# Replacing side chains on a minibinder for ribosomal protein bL17

A valine, with a pair of arginines one helical turn away, marks this site on bL17, a large ribosomal subunit protein from Corynebacterium. A 63-residue minibinder faces it with two helices.

Target: MPKPKKGPRLGGSASHQKKILSNLAAQLIEHGAIKTTDTKAKLLRPYVEKLITKAKAGTVADRRNVLKDVPNKEIVARLFNELAPKFEGREGGYTRIVKLENRKGDNAPMSQISLILEPTVSTEASRAARAAASKQVEETTEEN

Starting binder: SQDEEDVAEFDRKMRPTVERYERLKAGASPGEAARLNRQRRRLTNAAWEEFIARKRRQAAEQQ

The two are predicted to dock like this:
């Protein structure tokens, strides 16, 4: 019993899927984390991690190839100049996916995909508080 | 496209730098090659930033 062929996992053509992933990758690079459907997050992960690997190598050819995937020179600059150095000591596993509640309107399964590089704003505040507390301890011991 | 033309222009400008680093790496130990790659990467990234900034200025002046 033959089954009809289906398009790519996101529906539509493969070209349409790449455009969706390209836009999602740009958003992820720009913001560091995005919320999307489980399917898009799972497809996005290998797509963006290949871009990160190229950015870590940082050759002119790598930049050209990434620009073909994400045709935004400023996003490419952020990836190569700002984000890639933060991955210097990491070999693979540049993203984290965390399951979220289903979207209320259509009950779509949702996930957050994020880059594993910088802590959140609240985590940075905690780091600053710990650094300040360490400095304060040093100052108070001198007073006694 | 304009993006393709920009990349080709950047590639041409960077060709002497790429060739220089390939020559330096040809006689290098693995540790020295890694250092040279980090140095080249920094130069390429800085050059790209300048290139993008120049293209932005050019577009603004032509508005």
């Amino acid at each position: 019993m033959p089954k009809p062929k289906k398009g790519p996992r996101l529906g539509g053509s493969a070209s349409h899927q790449k455009k969706i992933l390209s836009n999602l990758a740009a958003q992820l690079i720009e913001h560091g984390a995005i919320k999307t459907t489980d399917t898009k997050a799972k497809l996005l992960r290998p797509y963006v991690e290949k871009l990160i690997t190229k950015a870590k190598a940082g050759t002119v050819a790598d930049r050209r190839n990434v620009l073909k995937d994400v045709p935004n020179k400023e996003i490419v600059a952020r990836l190569f100049n700002e984000l890639a150095p933060k991955f210097e000591g990491r070999e693979g596993g540049y993203t984290r996916i965390v399951k979220l509640e289903n979207r209320k309107g259509d009950n779509a399964p949702m996930s957050q995909i994020s880059l594993i590089l910088e802590p959140t704003v609240s985590t940075e505040a905690s780091r600053a508080a710990r650094a300040a507390a360490s400095k304060q301890v040093e100052e108070t011991t001198e007073e006694n | 496209s304009q993006d393709e033309e920009d990349v080709a222009e950047f590639d041409r400008k960077m060709r002497p730098t790429v060739e220089r680093y390939e020559r330096l790496k040809a006689g290098a130990s693995p540790g020295e090659a890694a250092r040279l790659n980090r140095q080249r990467r920094r130069l390429t990234n800085a050059a790209w930033e300048e290139f993008i900034a120049r293209k932005r200025r050019q577009a603004a002046e032509q508005q």

Every structure and outcome here is predicted, and none is measured. Each step makes one or two replacements in the reference, the best design so far, and is compared with it.

## Step 1: R38Y

Q: Arg38, on the binder's second helix, only grazes the target's Glu88. What happens with tyrosine there?

A: The modelled interface deteriorates sharply, and no reliable pose emerges. So faint a contact hardly explains this, though a rigid, neutral ring may suit the spot less than a flexible, positive chain.

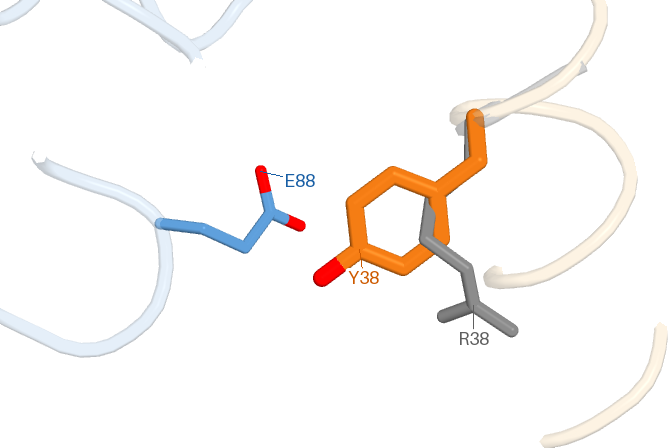
R38Y near Glu88, laid onto the reference pose, with the old side chain gray, the new one orange and target residues blue. Only one of the repeated predictions is pictured each time, with dashes for its possible hydrogen bonds; the text counts only contacts that most of the models share.

## Step 2: R38H and R40F

Q: Binder Arg38 skims the target's Glu88, while Arg40 hydrogen-bonds to the backbone of Ala57 and Gly58 and rests on Thr59. How do histidine and phenylalanine fare in their places?

A: By the model, this variant is less likely to bind, and its placement is uncertain. Phenylalanine cannot donate Arg40's hydrogen bonds, a plausible cost, but either replacement could be responsible.

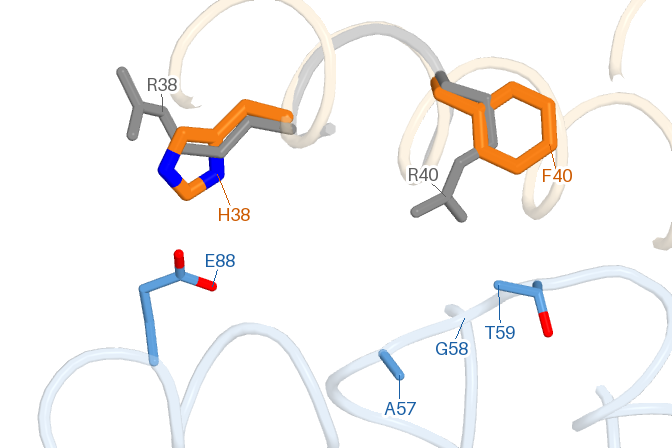
R38H and R40F, laid onto the reference pose, with target Ala57, Gly58, Thr59 and Glu88.

## Step 3: D6Q and N45E

Q: Asp6, on the binder's first helix, forms a salt bridge with target Lys73. Binder Asn45 hydrogen-bonds to Arg63 and the Phe80 backbone, and meets Asn81 through packing and a backbone hydrogen bond. What do glutamine at 6 and glutamate at 45 do?

A: Binding becomes far less likely in the model, which settles on no pose. Glutamine lacks the charge for a salt bridge, and glutamate cannot donate a hydrogen bond as asparagine's amide does. Both losses may matter.

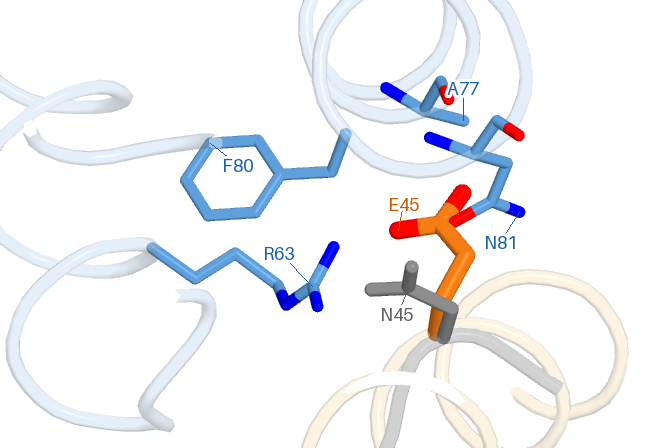
N45E, laid onto the reference pose, with target Arg63, Ala77, Phe80 and Asn81.

## Step 4: E49R

Q: Binder Glu49 lies against the target's Asn81 and hydrogen-bonds to it. What follows when it becomes arginine?

A: The modelled interface deteriorates, leaving no dependable pose. Arginine reverses the charge and cannot accept a hydrogen bond, which may be what Asn81 needs.

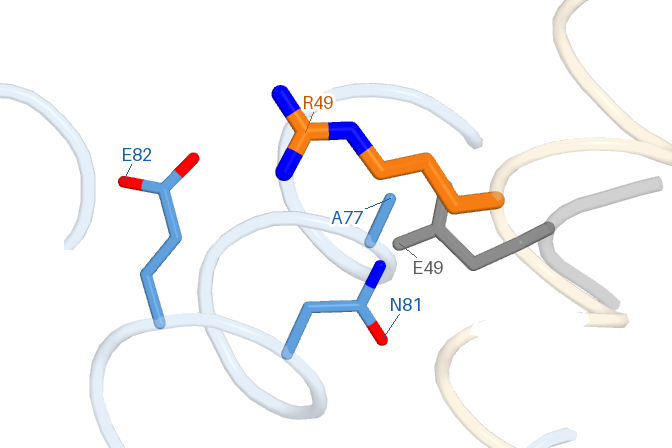
E49R with target Ala77, Asn81 and Glu82.

## Step 5: F10W and R56Y

Q: Binder Phe10 sits on the target's Val60, and binder Arg56 makes a salt bridge with Glu74. How does the design respond to tryptophan and tyrosine, respectively?

A: It is much less likely to bind, by the model, and cannot be placed with confidence. The larger ring may crowd Val60, and tyrosine gives up the charge pairing. Their effects cannot be separated.

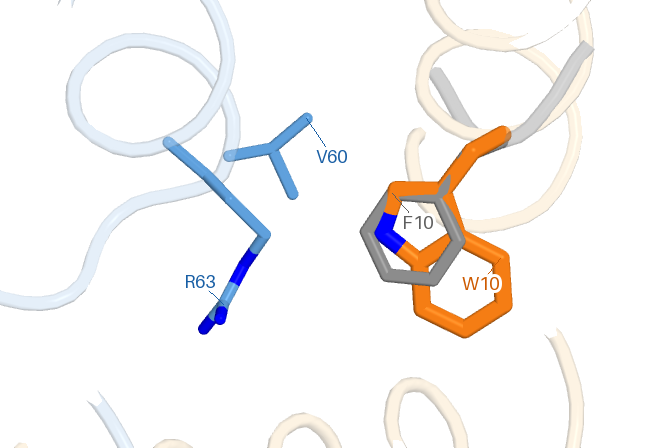
F10W, laid onto the reference pose, with target Val60 and Arg63.

## Step 6: W48A and E49D

Q: Binder Trp48 lies across the target's Arg63, Lys73 and Ala77, and its neighbour Glu49 bonds to Asn81. What comes of shortening them to alanine and aspartate?

A: A large deterioration follows in the modelled interface, with no trustworthy pose. Alanine probably leaves a gap where the ring covered the target, and aspartate may fall short of Asn81.

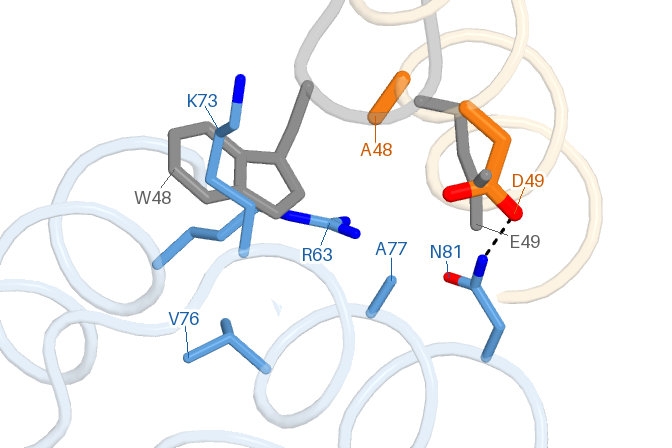
W48A and E49D with target Arg63, Lys73, Val76, Ala77 and Asn81.

## Step 7: N45D and W48F

Q: Binder Asn45 links the target's Arg63, Phe80 and Asn81, while Trp48 covers Arg63, Lys73 and Ala77. What if they become aspartate and phenylalanine?

A: The model finds binding less likely and offers no firm pose. Aspartate keeps asparagine's shape but loses its donor group, and phenylalanine covers less surface than tryptophan. Either difference could account for the result.

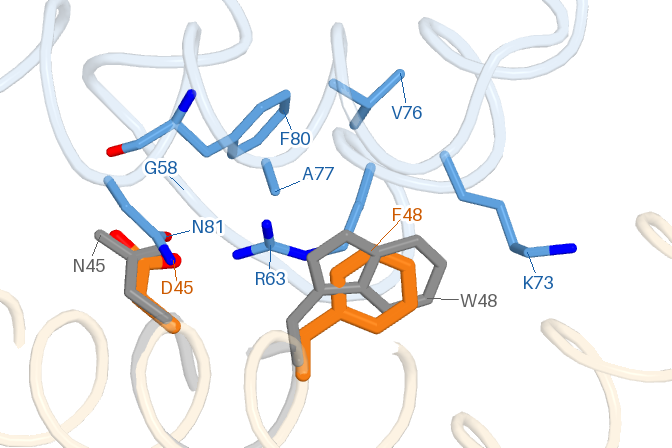
N45D and W48F, laid onto the reference pose, with target Gly58, Arg63, Lys73, Val76, Ala77, Phe80 and Asn81.

## Step 8: D11E and R40W

Q: Binder Asp11 touches the target's Val60 and forms a salt bridge with Arg64, while Arg40 bonds to the backbone of Ala57 and Gly58. Where do glutamate at 11 and tryptophan at 40 lead?

A: The modelled interface deteriorates badly, and the pose is unresolved. Glutamate keeps its predecessor's charge, whereas tryptophan is unlikely to reproduce arginine's backbone bonds. That makes position 40 the chemical suspect, although this pair cannot prove it.

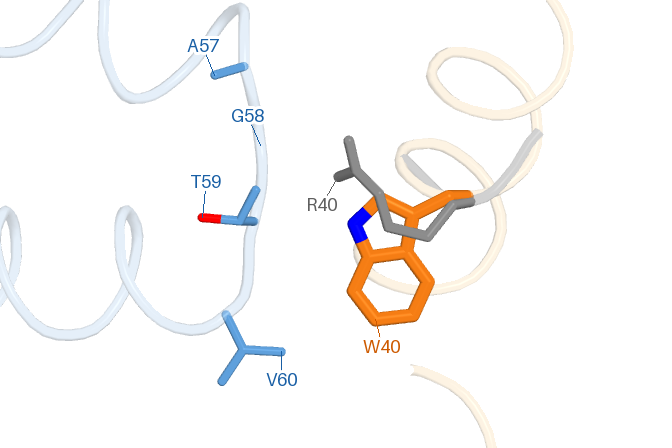
R40W, laid onto the reference pose, with target Ala57, Gly58, Thr59 and Val60.

## Step 9: R41S

Q: Binder Arg41 hydrogen-bonds to the backbone of target Lys56, leans on Gly58 and forms a salt bridge with Glu88. How does serine do here?

A: By the model, the binder is far less likely to bind, and no convincing pose appears. Serine is uncharged and probably too short to reach these partners.

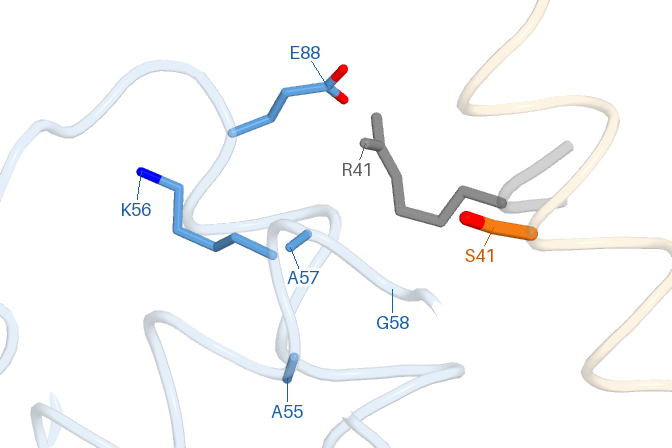
R41S with target Ala55, Lys56, Ala57, Gly58 and Glu88.

## Step 10: I52F

Q: Ile52, on the binder's second helix, nestles against the target's Lys73. What is the effect of phenylalanine?

A: The modelled interface suffers greatly, and the binder's position becomes uncertain. Both residues are hydrophobic, so shape is the likelier cause: a broad ring may not fit beside the lysine's carbon chain. The starting design is still the reference.

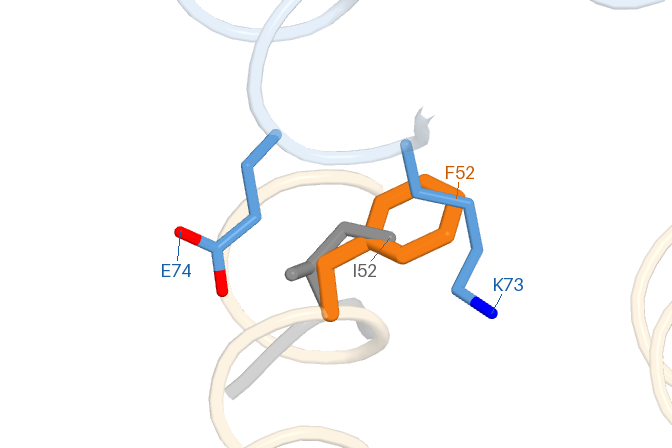
I52F, laid onto the reference pose, with target Lys73 and Glu74.

## Step 11: R41K

Q: Binder Arg41 engages the target's Lys56 backbone, Gly58 and Glu88. How does lysine do here?

A: The modelled interface improves, and R41K joins the reference. Lys41 keeps the hydrogen bond to the Lys56 backbone but not the Gly58 and Glu88 contacts, and binder Asn45 loses its bond to the Phe80 backbone. These losses do not explain a gain. Taken with serine, the result suggests that a long, positive donor reaching Lys56 matters more than the salt bridge.

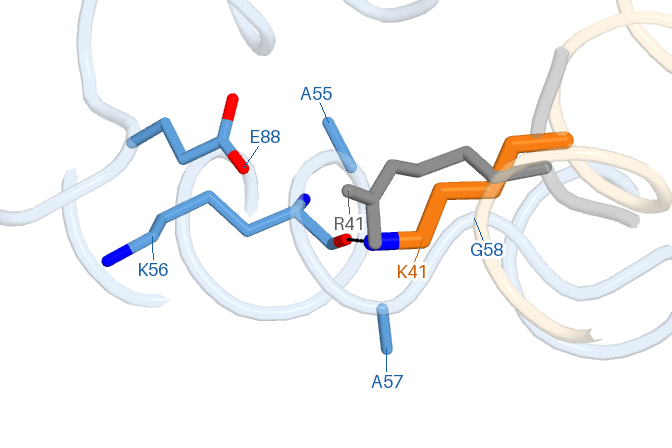
R41K with target Ala55, Lys56, Ala57, Gly58 and Glu88.

## Step 12: D11E and R38K

Q: Binder Asp11 contacts the target's Val60 and Arg64, while Arg38 now has no steady partner. What do glutamate at 11 and lysine at 38 bring?

A: This variant is more likely to bind, by the model, and both replacements are carried forward. Glu11 retains the Val60 contact and the salt bridge, and also packs against Arg64, perhaps through its extra length. Lys38 makes no lasting contact, yet neither replacement can be credited alone. Glutamate's acceptance here adds to the suspicion of R40W in step 8.

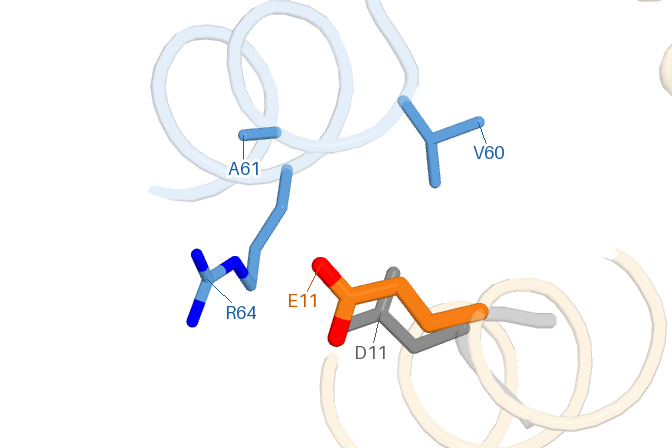
D11E with target Val60, Ala61 and Arg64.

## Step 13: V7F

Q: Val7, on the binder's first helix, rests against the target's Arg64 and Leu67. What is the effect of phenylalanine?

A: The modelled interface improves, making this the new reference. Phe7 keeps those partners and reaches Val60 and Arg63 as well, while binder Glu11 stops packing on Arg64. The ring probably fills a patch, formed by hydrophobic side chains and arginine stems, that valine only partly covers.

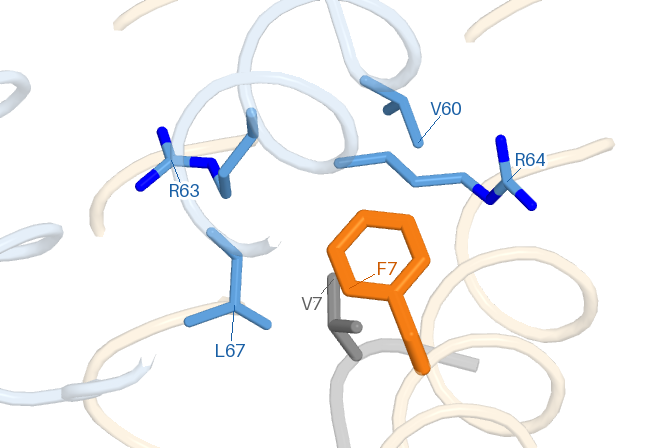
V7F with target Val60, Arg63, Arg64 and Leu67.

## Step 14: F7V and I52V

Q: Binder Phe7 spans the target's Val60, Arg63, Arg64 and Leu67, and Ile52 touches Lys73. What happens with valine at both positions?

A: Predicted binding becomes far less likely, so the reference stays. Val7 meets only Arg64 and Leu67, binder Glu11 packs against Arg64 again, and Val52 touches Lys73 and Glu74. Undoing step 13 presumably explains part of the decline. Its size hints that Val52 costs something too, though its contacts do not show why.

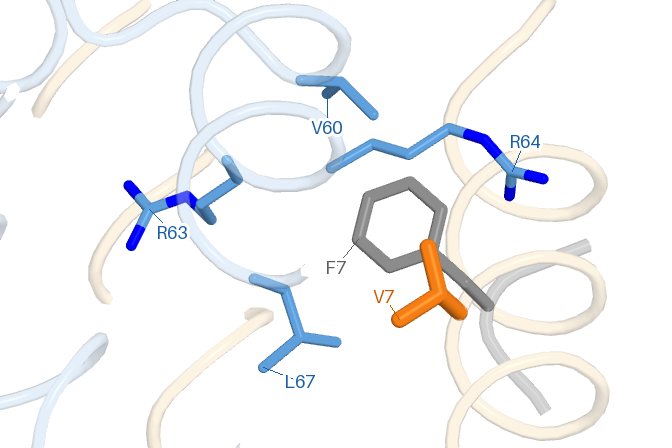
F7V with target Val60, Arg63, Arg64 and Leu67.

## Step 15: V18I and R35Q

Q: Binder Val18 just brushes the target's Val60, and Arg35 has no consistent target contact. How do isoleucine and glutamine fare in their places?

A: The modelled interface holds about level, and neither replacement is kept. Ile18 does pack against Val60, while Gln35 stays without a partner. Further cover may add little to a valine already surrounded by binder side chains.

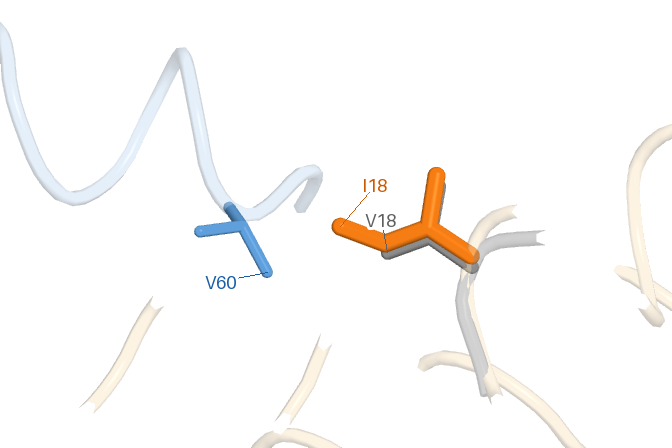
V18I with target Val60.

## Step 16: F7N

Q: Binder Phe7 covers the target's Val60, Arg63, Arg64 and Leu67. What follows when it becomes asparagine?

A: The binder is less likely to bind, by the model, and the reference is unchanged. Asn7 touches only Leu67, and binder Trp48 gains contact with Leu67 while losing Val76. Like valine, this small side chain leaves part of the patch open, supporting the inference that broad hydrophobic cover helps.

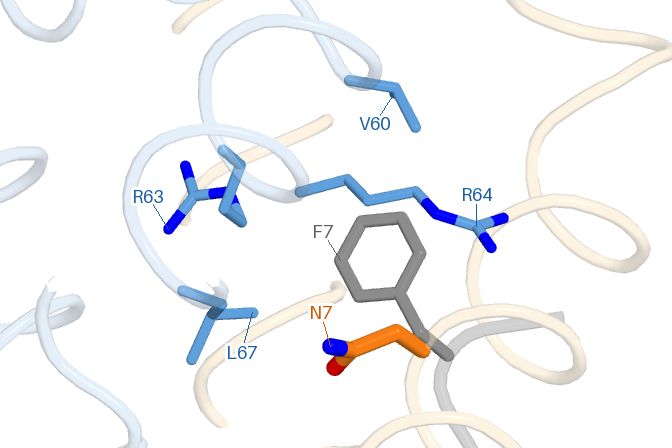
F7N with target Val60, Arg63, Arg64 and Leu67.

## The resulting design

The best design comes from step 13 and carries V7F, D11E, R38K and R41K. Its interface is confidently predicted, and by the model it is far more likely to bind than the starting design.

Final binder: SQDEEDFAEFERKMRPTVERYERLKAGASPGEAARLNKQRKRLTNAAWEEFIARKRRQAAEQQ

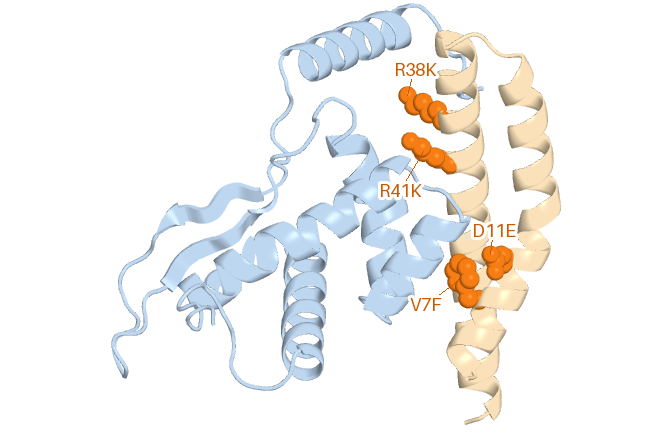
The whole final complex, with the target pale blue, the binder pale orange and side chains that differ from the start as orange spheres.

## What this target wants

On the binder's first helix, the predictions favor an aromatic ring at position 7, covering the target's Val60, Arg63, Arg64 and Leu67. Binder Phe10, Glu11 and Met14 gather around Val60, and an acid at 6 pairs with Lys73.

On the second helix, they favor long, positive donors facing the target's backbone: Arg40 at Ala57 and Gly58, and Lys41 at Lys56. The binder's Asn45 amide engages Arg63 and Asn81, and its Glu49 also bonds to Asn81. Trp48 spreads across Arg63, Lys73, Val76 and Ala77, Ile52 fits against Lys73, and Arg56 pairs with Glu74.

Single replacements argue against tyrosine at 38, serine at 41, arginine at 49, phenylalanine at 52 and small residues at 7. Paired replacements cast less certain doubt on rings at 40, acids at 45, smaller residues at 48, tryptophan at 10 and removal of the charges at 6 and 56. Overall, the predictions favor added bulk at position 7 while preserving the length and hydrogen-bonding roles of the second helix's polar contacts.